Designing a nanobody against a DUF2922 protein

An arginine on a helix, next to a stretch of oily side chains, marks this site on a DUF2922 domain-containing protein from Bacillota. The binder is a nanobody, numbered sequentially along its chain. Every structure and change in binding described here is a computer prediction, with nothing measured in the laboratory.

Target sequence: MAQILEMSFQNESGRTTRIQIPDPKENLTPQEIQPVMDLVVSRNLFATSGGDIVKALGARILIRDAVEIIPGE

Starting nanobody: QVQLVESGGGSVQAGGSLRLSCAASGVISSFVVIGWFRQAPGKQREFVAAILISLGGTYYADSVKGRFTITRDNAKNTMYLQMDSLKPEDTAVYYCNADKRDSRGKKDEYWGQGTQVTVSS

In silico complex, binder last:
């Protein structure tokens, strides 16, 4: 099962920037995620074309799974 | 105290490859984020790639995604930046960077002294 960690931030323009990290650790906790989000804001680690990141908005795990409908080879 | 030492820079023709190394005097797995930044003459320092150690993932700037690969070797306390399909626009001083803590008043952030990468057309 593929997982993606999506962290959402607000940039200087007031728009949302979403940063997706593929294949994160399993069973991530808020205590593991929050310090990284704080570093992104305080150090502007992931500079974007949409301006500096100024605020963390939240994070979620996107889970992708597939069910075979027509079995393949 | 943590020291970061870059190596592997040099000159290559466009389309070539280089592998940068960053050796750390501390335990690399104890950092929250480690990565690479670069600064071309007359430009601001820009993010290149990072390993989000606490989260178990990597992240790349759009300009290098698909061409650069960041990895680490915990046994050697070293991280690497494999740079393939190099372009003249990649010419810069490359800095390794590490942060042991989240956003605190006193930052526990460390920088290497930089290694020059020059890509000729």
């Amino acid at each position: 099962m593929a997982q993606i960690l999506e962290m959402s931030f607000q940039n200087e323009s007031g728009r949302t920037t979403r940063i997706q990290i593929p294949d994160p650790k399993e069973n991530l906790t808020p205590q593991e995620i929050q310090p990284v989000m704080d570093l992104v804001v305080s150090r502007n680690l992931f500079a974007t074309s949409g301006g500096d990141i100024v605020k963390a908005l939240g994070a979620r795990i996107l889970i992708r799974d597939a069910v075979e409908i027509i079995p393949g080879e | 105290q943590v020291q970061l030492v870059e190596s592997g820079g040099g000159s290559v023709q466009a389309g070539g490859s280089l592998r940068l190394s960053c050796a750390a005097s501390g335990v690399i797995s104890s950092f929250v984020v480690i990565g690479w930044f670069r600064q071309a003459p007359g430009k601001q320092r820009e993010f290149v790639a990072a390993i989000l150690i606490s989260l178990g993932g990597t992240y790349y700037a759009d300009s290098v995604k698909g061409r650069f690969t960041i990895t680490r070797d915990n046994a050697k306390n070293t991280m690497y930046l494999q740079m393939d399909s190099l372009k003249p626009e990649d010419t810069a001083v490359y800095y390794c960077n590490a942060d042991k803590r989240d956003s605190r008043g006193k930052k526990d952030e460390y920088w290497g002294q930089g290694t020059q990468v020059t890509v000729s057309s």

Each variant is built on the current lead, the best design so far, and compared with it. Swaps are always in the binder.

1. What happens when CDR2 takes G56T and Y59E together? G56 grazes the target's D23 to K25 loop, while Y59 rests on target I19, I21 and F46. Predicted affinity is far lower, and no reliable pose emerges. A charge against oily residues or crowding at the glycine could be responsible.

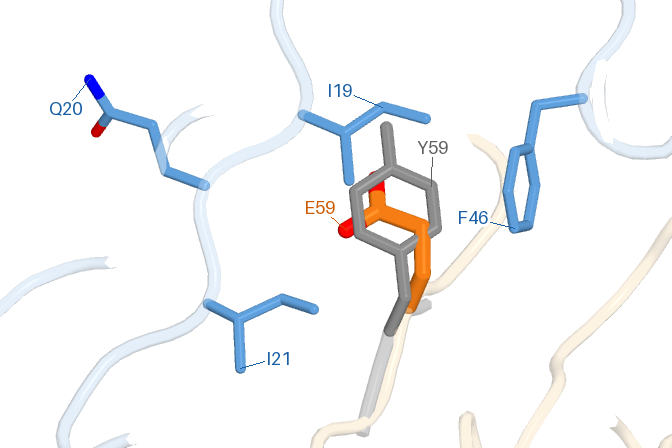
Y59E near target I19, I21 and F46, with the old side chain gray, the new one orange and target residues blue. Here and below, any dashes link polar atoms that lie close in one sampled model; some don't hold up in repeat predictions, and the text doesn't count them.

2. How does G57V fare, at a CDR2 glycine that only brushes target I21 and P22? It comes out behind in the prediction, with no dependable placement on the target. The loop may need glycine's small size or its backbone freedom.

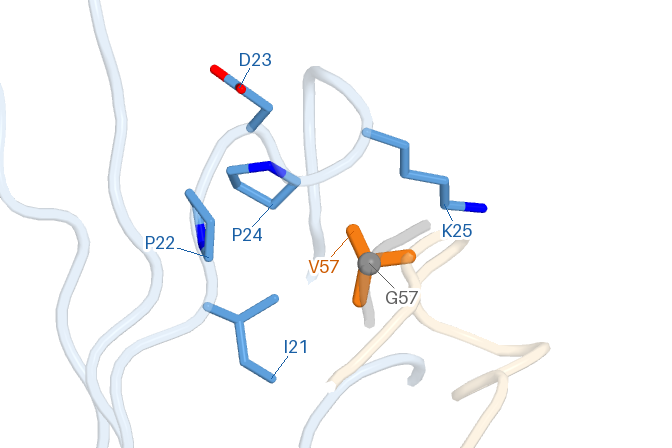
G57V beside target I21 through K25.

3. What does L52F do in CDR2, where the leucine touches only target I21? Predicted affinity is higher, and this variant becomes the current lead. The ring reaches target M7, I21, V36 and F46, probably filling a hydrophobic hollow between strands and helix. That seems to outweigh losses elsewhere, including binder N97's hydrogen bond to target R43.

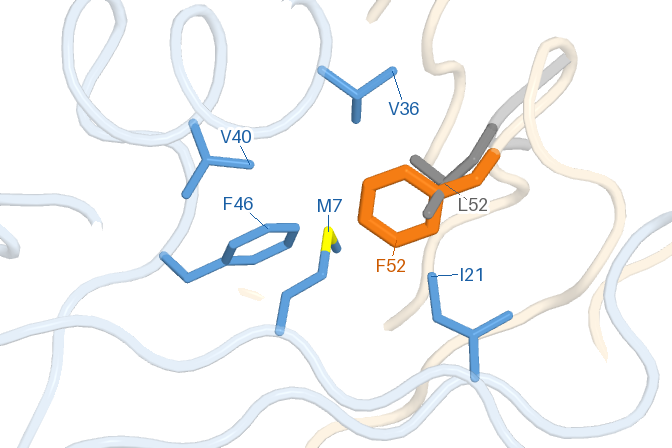
L52F among target M7, I21, V36 and F46.

4. In CDR3, D102 has no lasting target contact and G105 skims target R43, so what follows from D102E with G105F? The prediction hardly moves, and the lead stands. E102 hydrogen-bonds to target S42, while F105 finds no steady partner. An exposed hydrogen bond may add little, since water can serve as well.

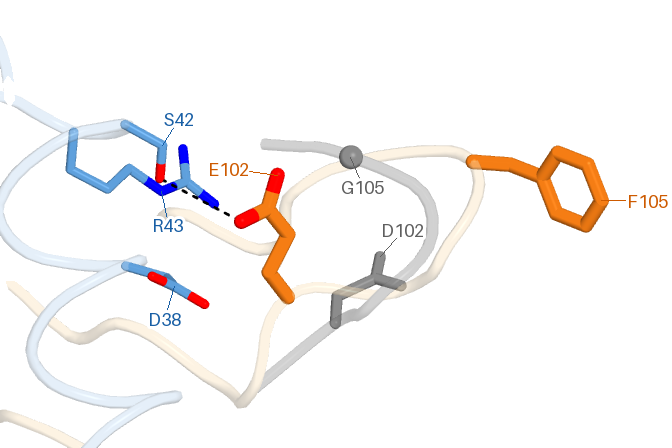
D102E and G105F near target D38, S42 and R43.

5. Does K106R matter, given that this CDR3 lysine has a backbone hydrogen bond with target R43? Predicted affinity is about level, so the swap is not kept. R106 makes no steady contact, and binder F37 leaves target L45. Neither lost contact appears essential.

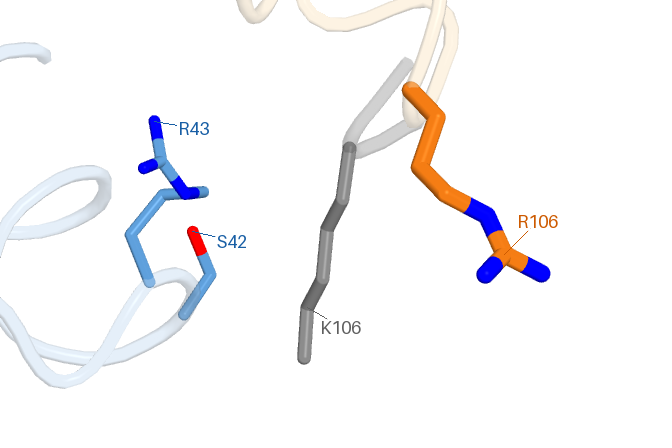
K106R near target S42 and R43.

6. What about G57M, where the glycine lightly touches target I21, P22 and D23? The variant comes out far behind in the prediction, and its pose is uncertain. With both branched valine and flexible methionine losing ground, there may be little room for a side chain here.

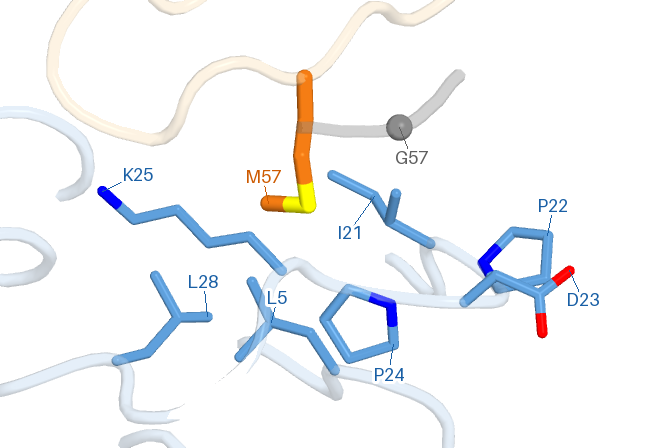
G57M beside target I21 through K25, with L5 and L28.

7. What is the effect of V33I in CDR1, where the valine lies against target L39? This variant comes out ahead in the prediction and takes over as the current lead. Isoleucine touches the same residue, so the contacts do not explain the gain, though its extra carbon may make a snugger fit.

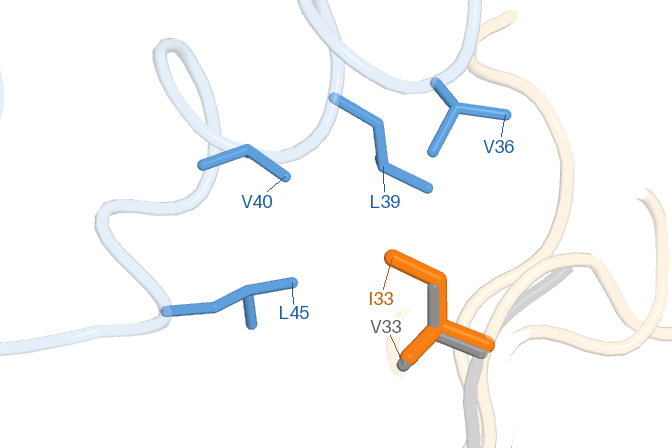
V33I near target V36, L39, V40 and L45.

8. How do I33E and F52Y fare together? Binder I33 sits on target L39, and F52 on target M7, I21, V36 and F46. Predicted affinity is much lower, and the complex cannot be modelled with confidence. Both swaps bring polar groups to oily surroundings, where shedding water is likely costly, but their shares cannot be separated.

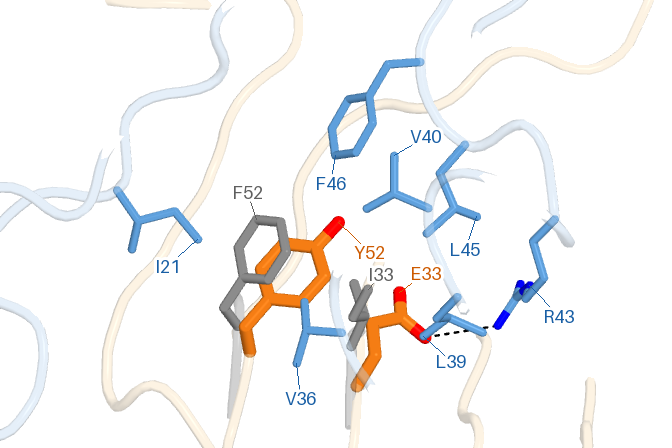
F52Y and I33E near target I21, V36, L39 and F46.

9. What does E109R change, when this CDR3 glutamate leans on target R43 and forms a salt bridge with it? Predicted affinity is lower. R109 still lies against R43 and hydrogen-bonds to its backbone, but the bridge is gone, and binder D99 slips off target L39. Bringing like charges together is a plausible cause.

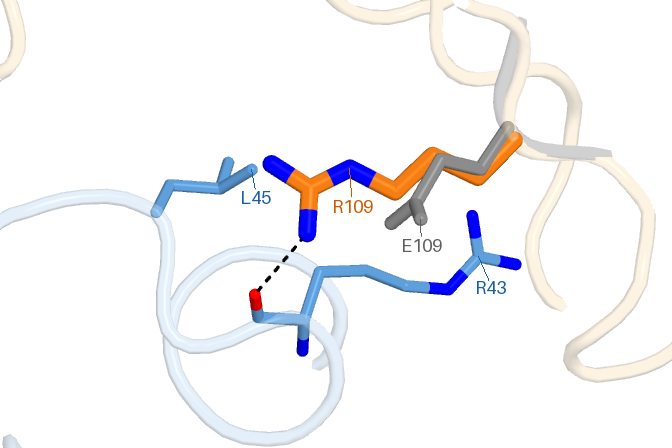
E109R beside target R43 and L45.

10. What comes of R101Y with D108I in CDR3? R101 just reaches target P35, and D108 has no stable contact. The pair comes out ahead in the prediction, and both swaps enter the current lead. Y101 lies on target P35 and L39 and hydrogen-bonds to the P35 backbone, while I108 finds no steady partner. Binder I33 also gains target V36, and K107 gains target S42. Tyrosine is the likelier contributor, though it is not tested alone.

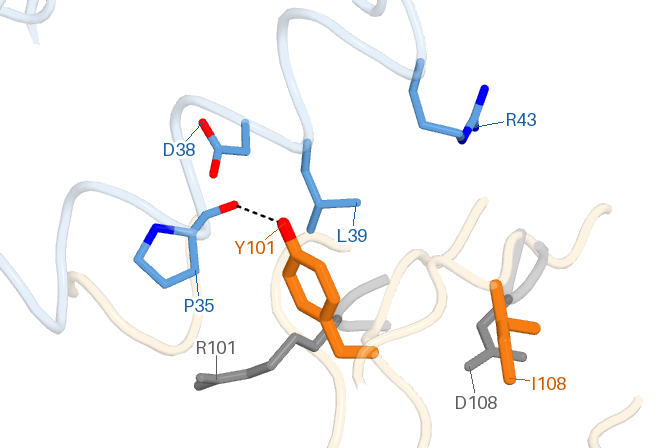
R101Y and D108I with target P35, D38, L39 and R43.

11. How does L55W fare alongside K107I? In CDR2, L55 nestles among target L5, M7, L28, I33 and V36, with a backbone-to-backbone hydrogen bond to target K25. In CDR3, K107 touches target D38, L39 and S42. The prediction puts this variant far behind. W55 keeps the oily neighbors and leans on K25, but both it and binder S54 lose their backbone bonds to that residue. I107 touches target L39 and R43. Tryptophan's bulk may displace CDR2, although losing the lysine could also matter.

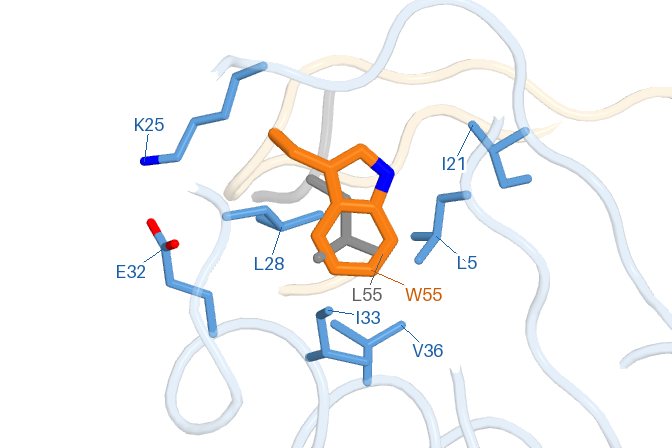
L55W among target L5, K25, L28, I33 and V36.

12. And L55I alone, at the same leucine with its oily neighbors and its bond to target K25? Predicted affinity is essentially unchanged, and the lead keeps leucine. I55 retains the bond and the packing, except against target M7. The pocket seems to accept either shape at this size.

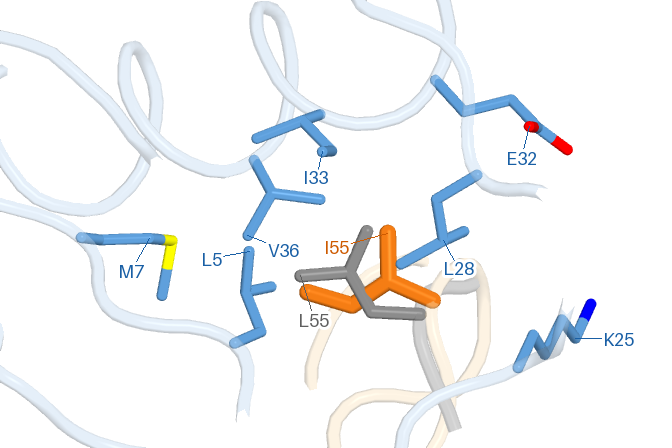
L55I among target L5, M7, K25, L28, I33 and V36.

13. What does Y101L do, where the tyrosine covers target P35 and L39 and bonds to the P35 backbone? The variant falls behind in the prediction. Leucine keeps only L39, which suggests that tyrosine's ring on the proline, its hydrogen bond, or both are useful.

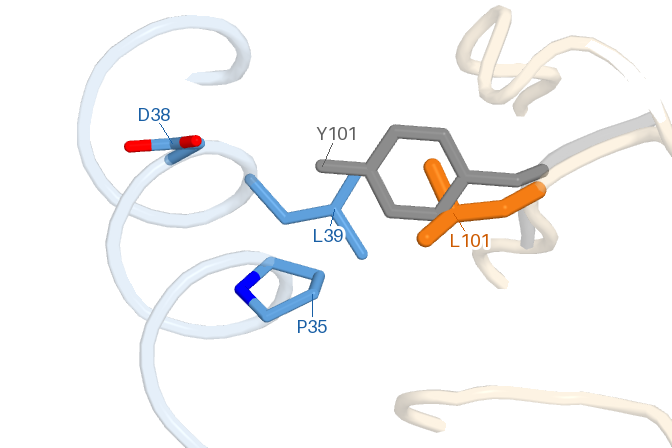
Y101L near target P35, D38 and L39.

14. What if L55F and Y101W come together? L55 occupies its oily pocket beside target K25, and Y101 holds target P35 and L39. Predicted affinity is far lower. F55 keeps the K25 bond and trades target I33 for I21, while W101 keeps the P35 bond and now packs against target D38 and L39. Hydrogen bonds even appear elsewhere, so the contacts do not account for the drop. Either larger side chain might strain the fit.

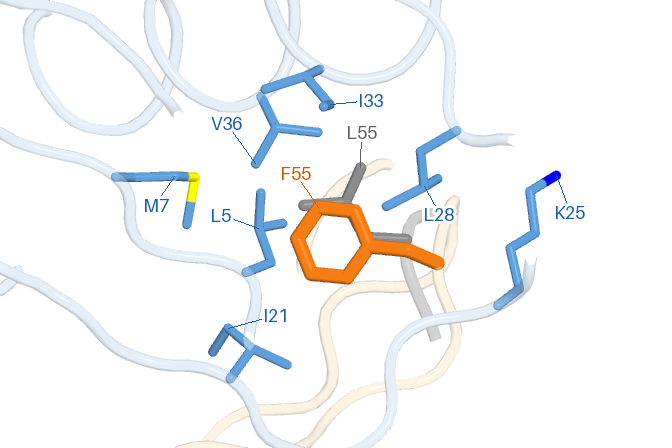
L55F among target L5, M7, I21, K25, L28 and V36.

15. How does F52W compare, where phenylalanine meets target M7, I21, V36 and F46? It comes out behind in the prediction. Tryptophan keeps those partners and adds target I19 and V40, yet touching more does not mean fitting better. It may be too large for the hollow, or bury its polar nitrogen poorly.

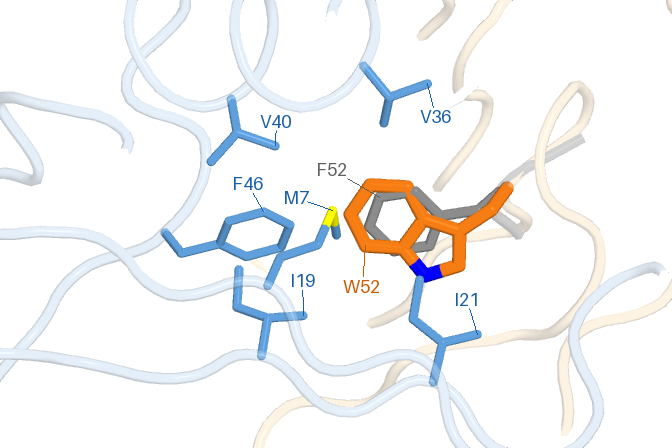
F52W among target M7, I19, I21, V36, V40 and F46.

16. What does F52L do at that same phenylalanine, set against target M7, I21, V36 and F46? Predicted affinity is lower. Leucine again reaches only I21, and binder L55 loses target M7. This agrees with variant 3 and suggests that phenylalanine is the best size of those tried.

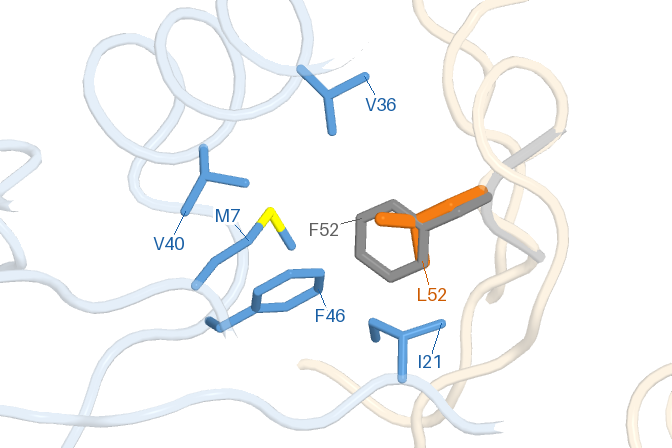
F52L near target M7, I21, V36 and F46.

17. What results from G56A with Y59D? G56 lightly touches target I21 and the D23 to K25 loop, and Y59 rests on target I19 and F46. This variant comes out far behind in the prediction. A56 presses on target K25, binder S54 loses its backbone bond there, and D59 keeps only I19. As in variant 1, crowding or an acid on an oily surface could be the cause, since neither position is ever changed alone.

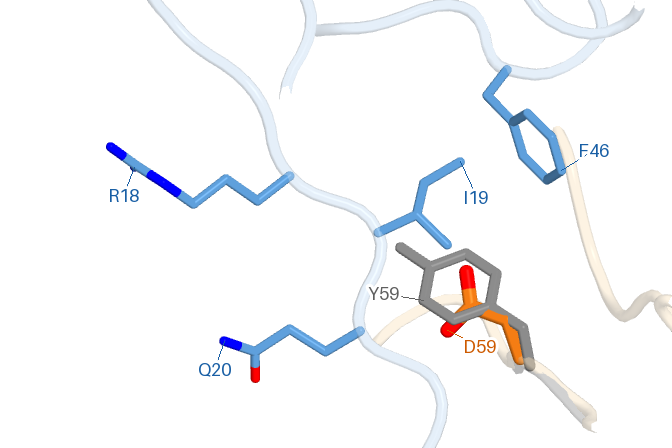
Y59D near target R18, I19, Q20 and F46.

18. How do D99N and K100G fare in CDR3? D99 lies against target L39 and R43, forming a salt bridge with the latter, and K100 has no steady contact. Predicted affinity is higher, and both swaps join the current lead. N99 keeps the packing and hydrogen-bonds to R43, while G100 grazes L39. Binder F52 gains target I19, and E109 loses its own salt bridge to R43. A neutral amide may be easier to bury beside L39, or glycine may relax the loop, but neither swap is isolated.

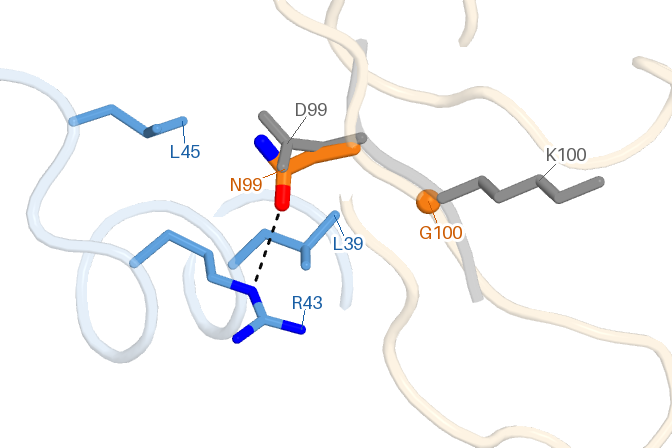
D99N and K100G near target L39, R43 and L45.

Variant 18 is the best design overall, carrying V33I, L52F, D99N, K100G, R101Y and D108I. Its predicted affinity is far higher than the starting nanobody's, and its interface is modelled with confidence.

Final nanobody: QVQLVESGGGSVQAGGSLRLSCAASGVISSFVIIGWFRQAPGKQREFVAAIFISLGGTYYADSVKGRFTITRDNAKNTMYLQMDSLKPEDTAVYYCNANGYDSRGKKIEYWGQGTQVTVSS

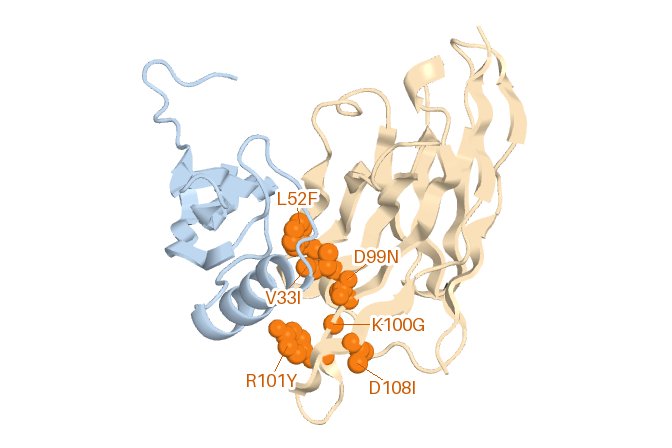
The final complex, with the target pale blue, the binder pale orange and side chains that differ from the start as orange spheres.

Against this target, the predictions favor well-sized hydrophobic side chains at the center of the interface. That means phenylalanine at binder position 52 against target M7, I19, I21, V36 and F46, leucine or isoleucine at 55 beside the backbone bond to target K25, and isoleucine at 33 against target V36, L39 and L45. They also favor tyrosine at 101 over target P35 and glycine at 57. Binder G56 and Y59 are best retained, though the evidence comes only from paired swaps. Target R43 appears not to need a salt bridge, since the best design meets it with a hydrogen bond from binder N99 and packing from E109.

The predictions argue against arginine at binder position 109, leucine or tryptophan at 52, and valine or methionine at 57. With less certainty, because the swaps are paired, they also disfavor aromatic rings at 55, a hydroxyl at 52, and acids at 33 or 59, which face the target's oily surface.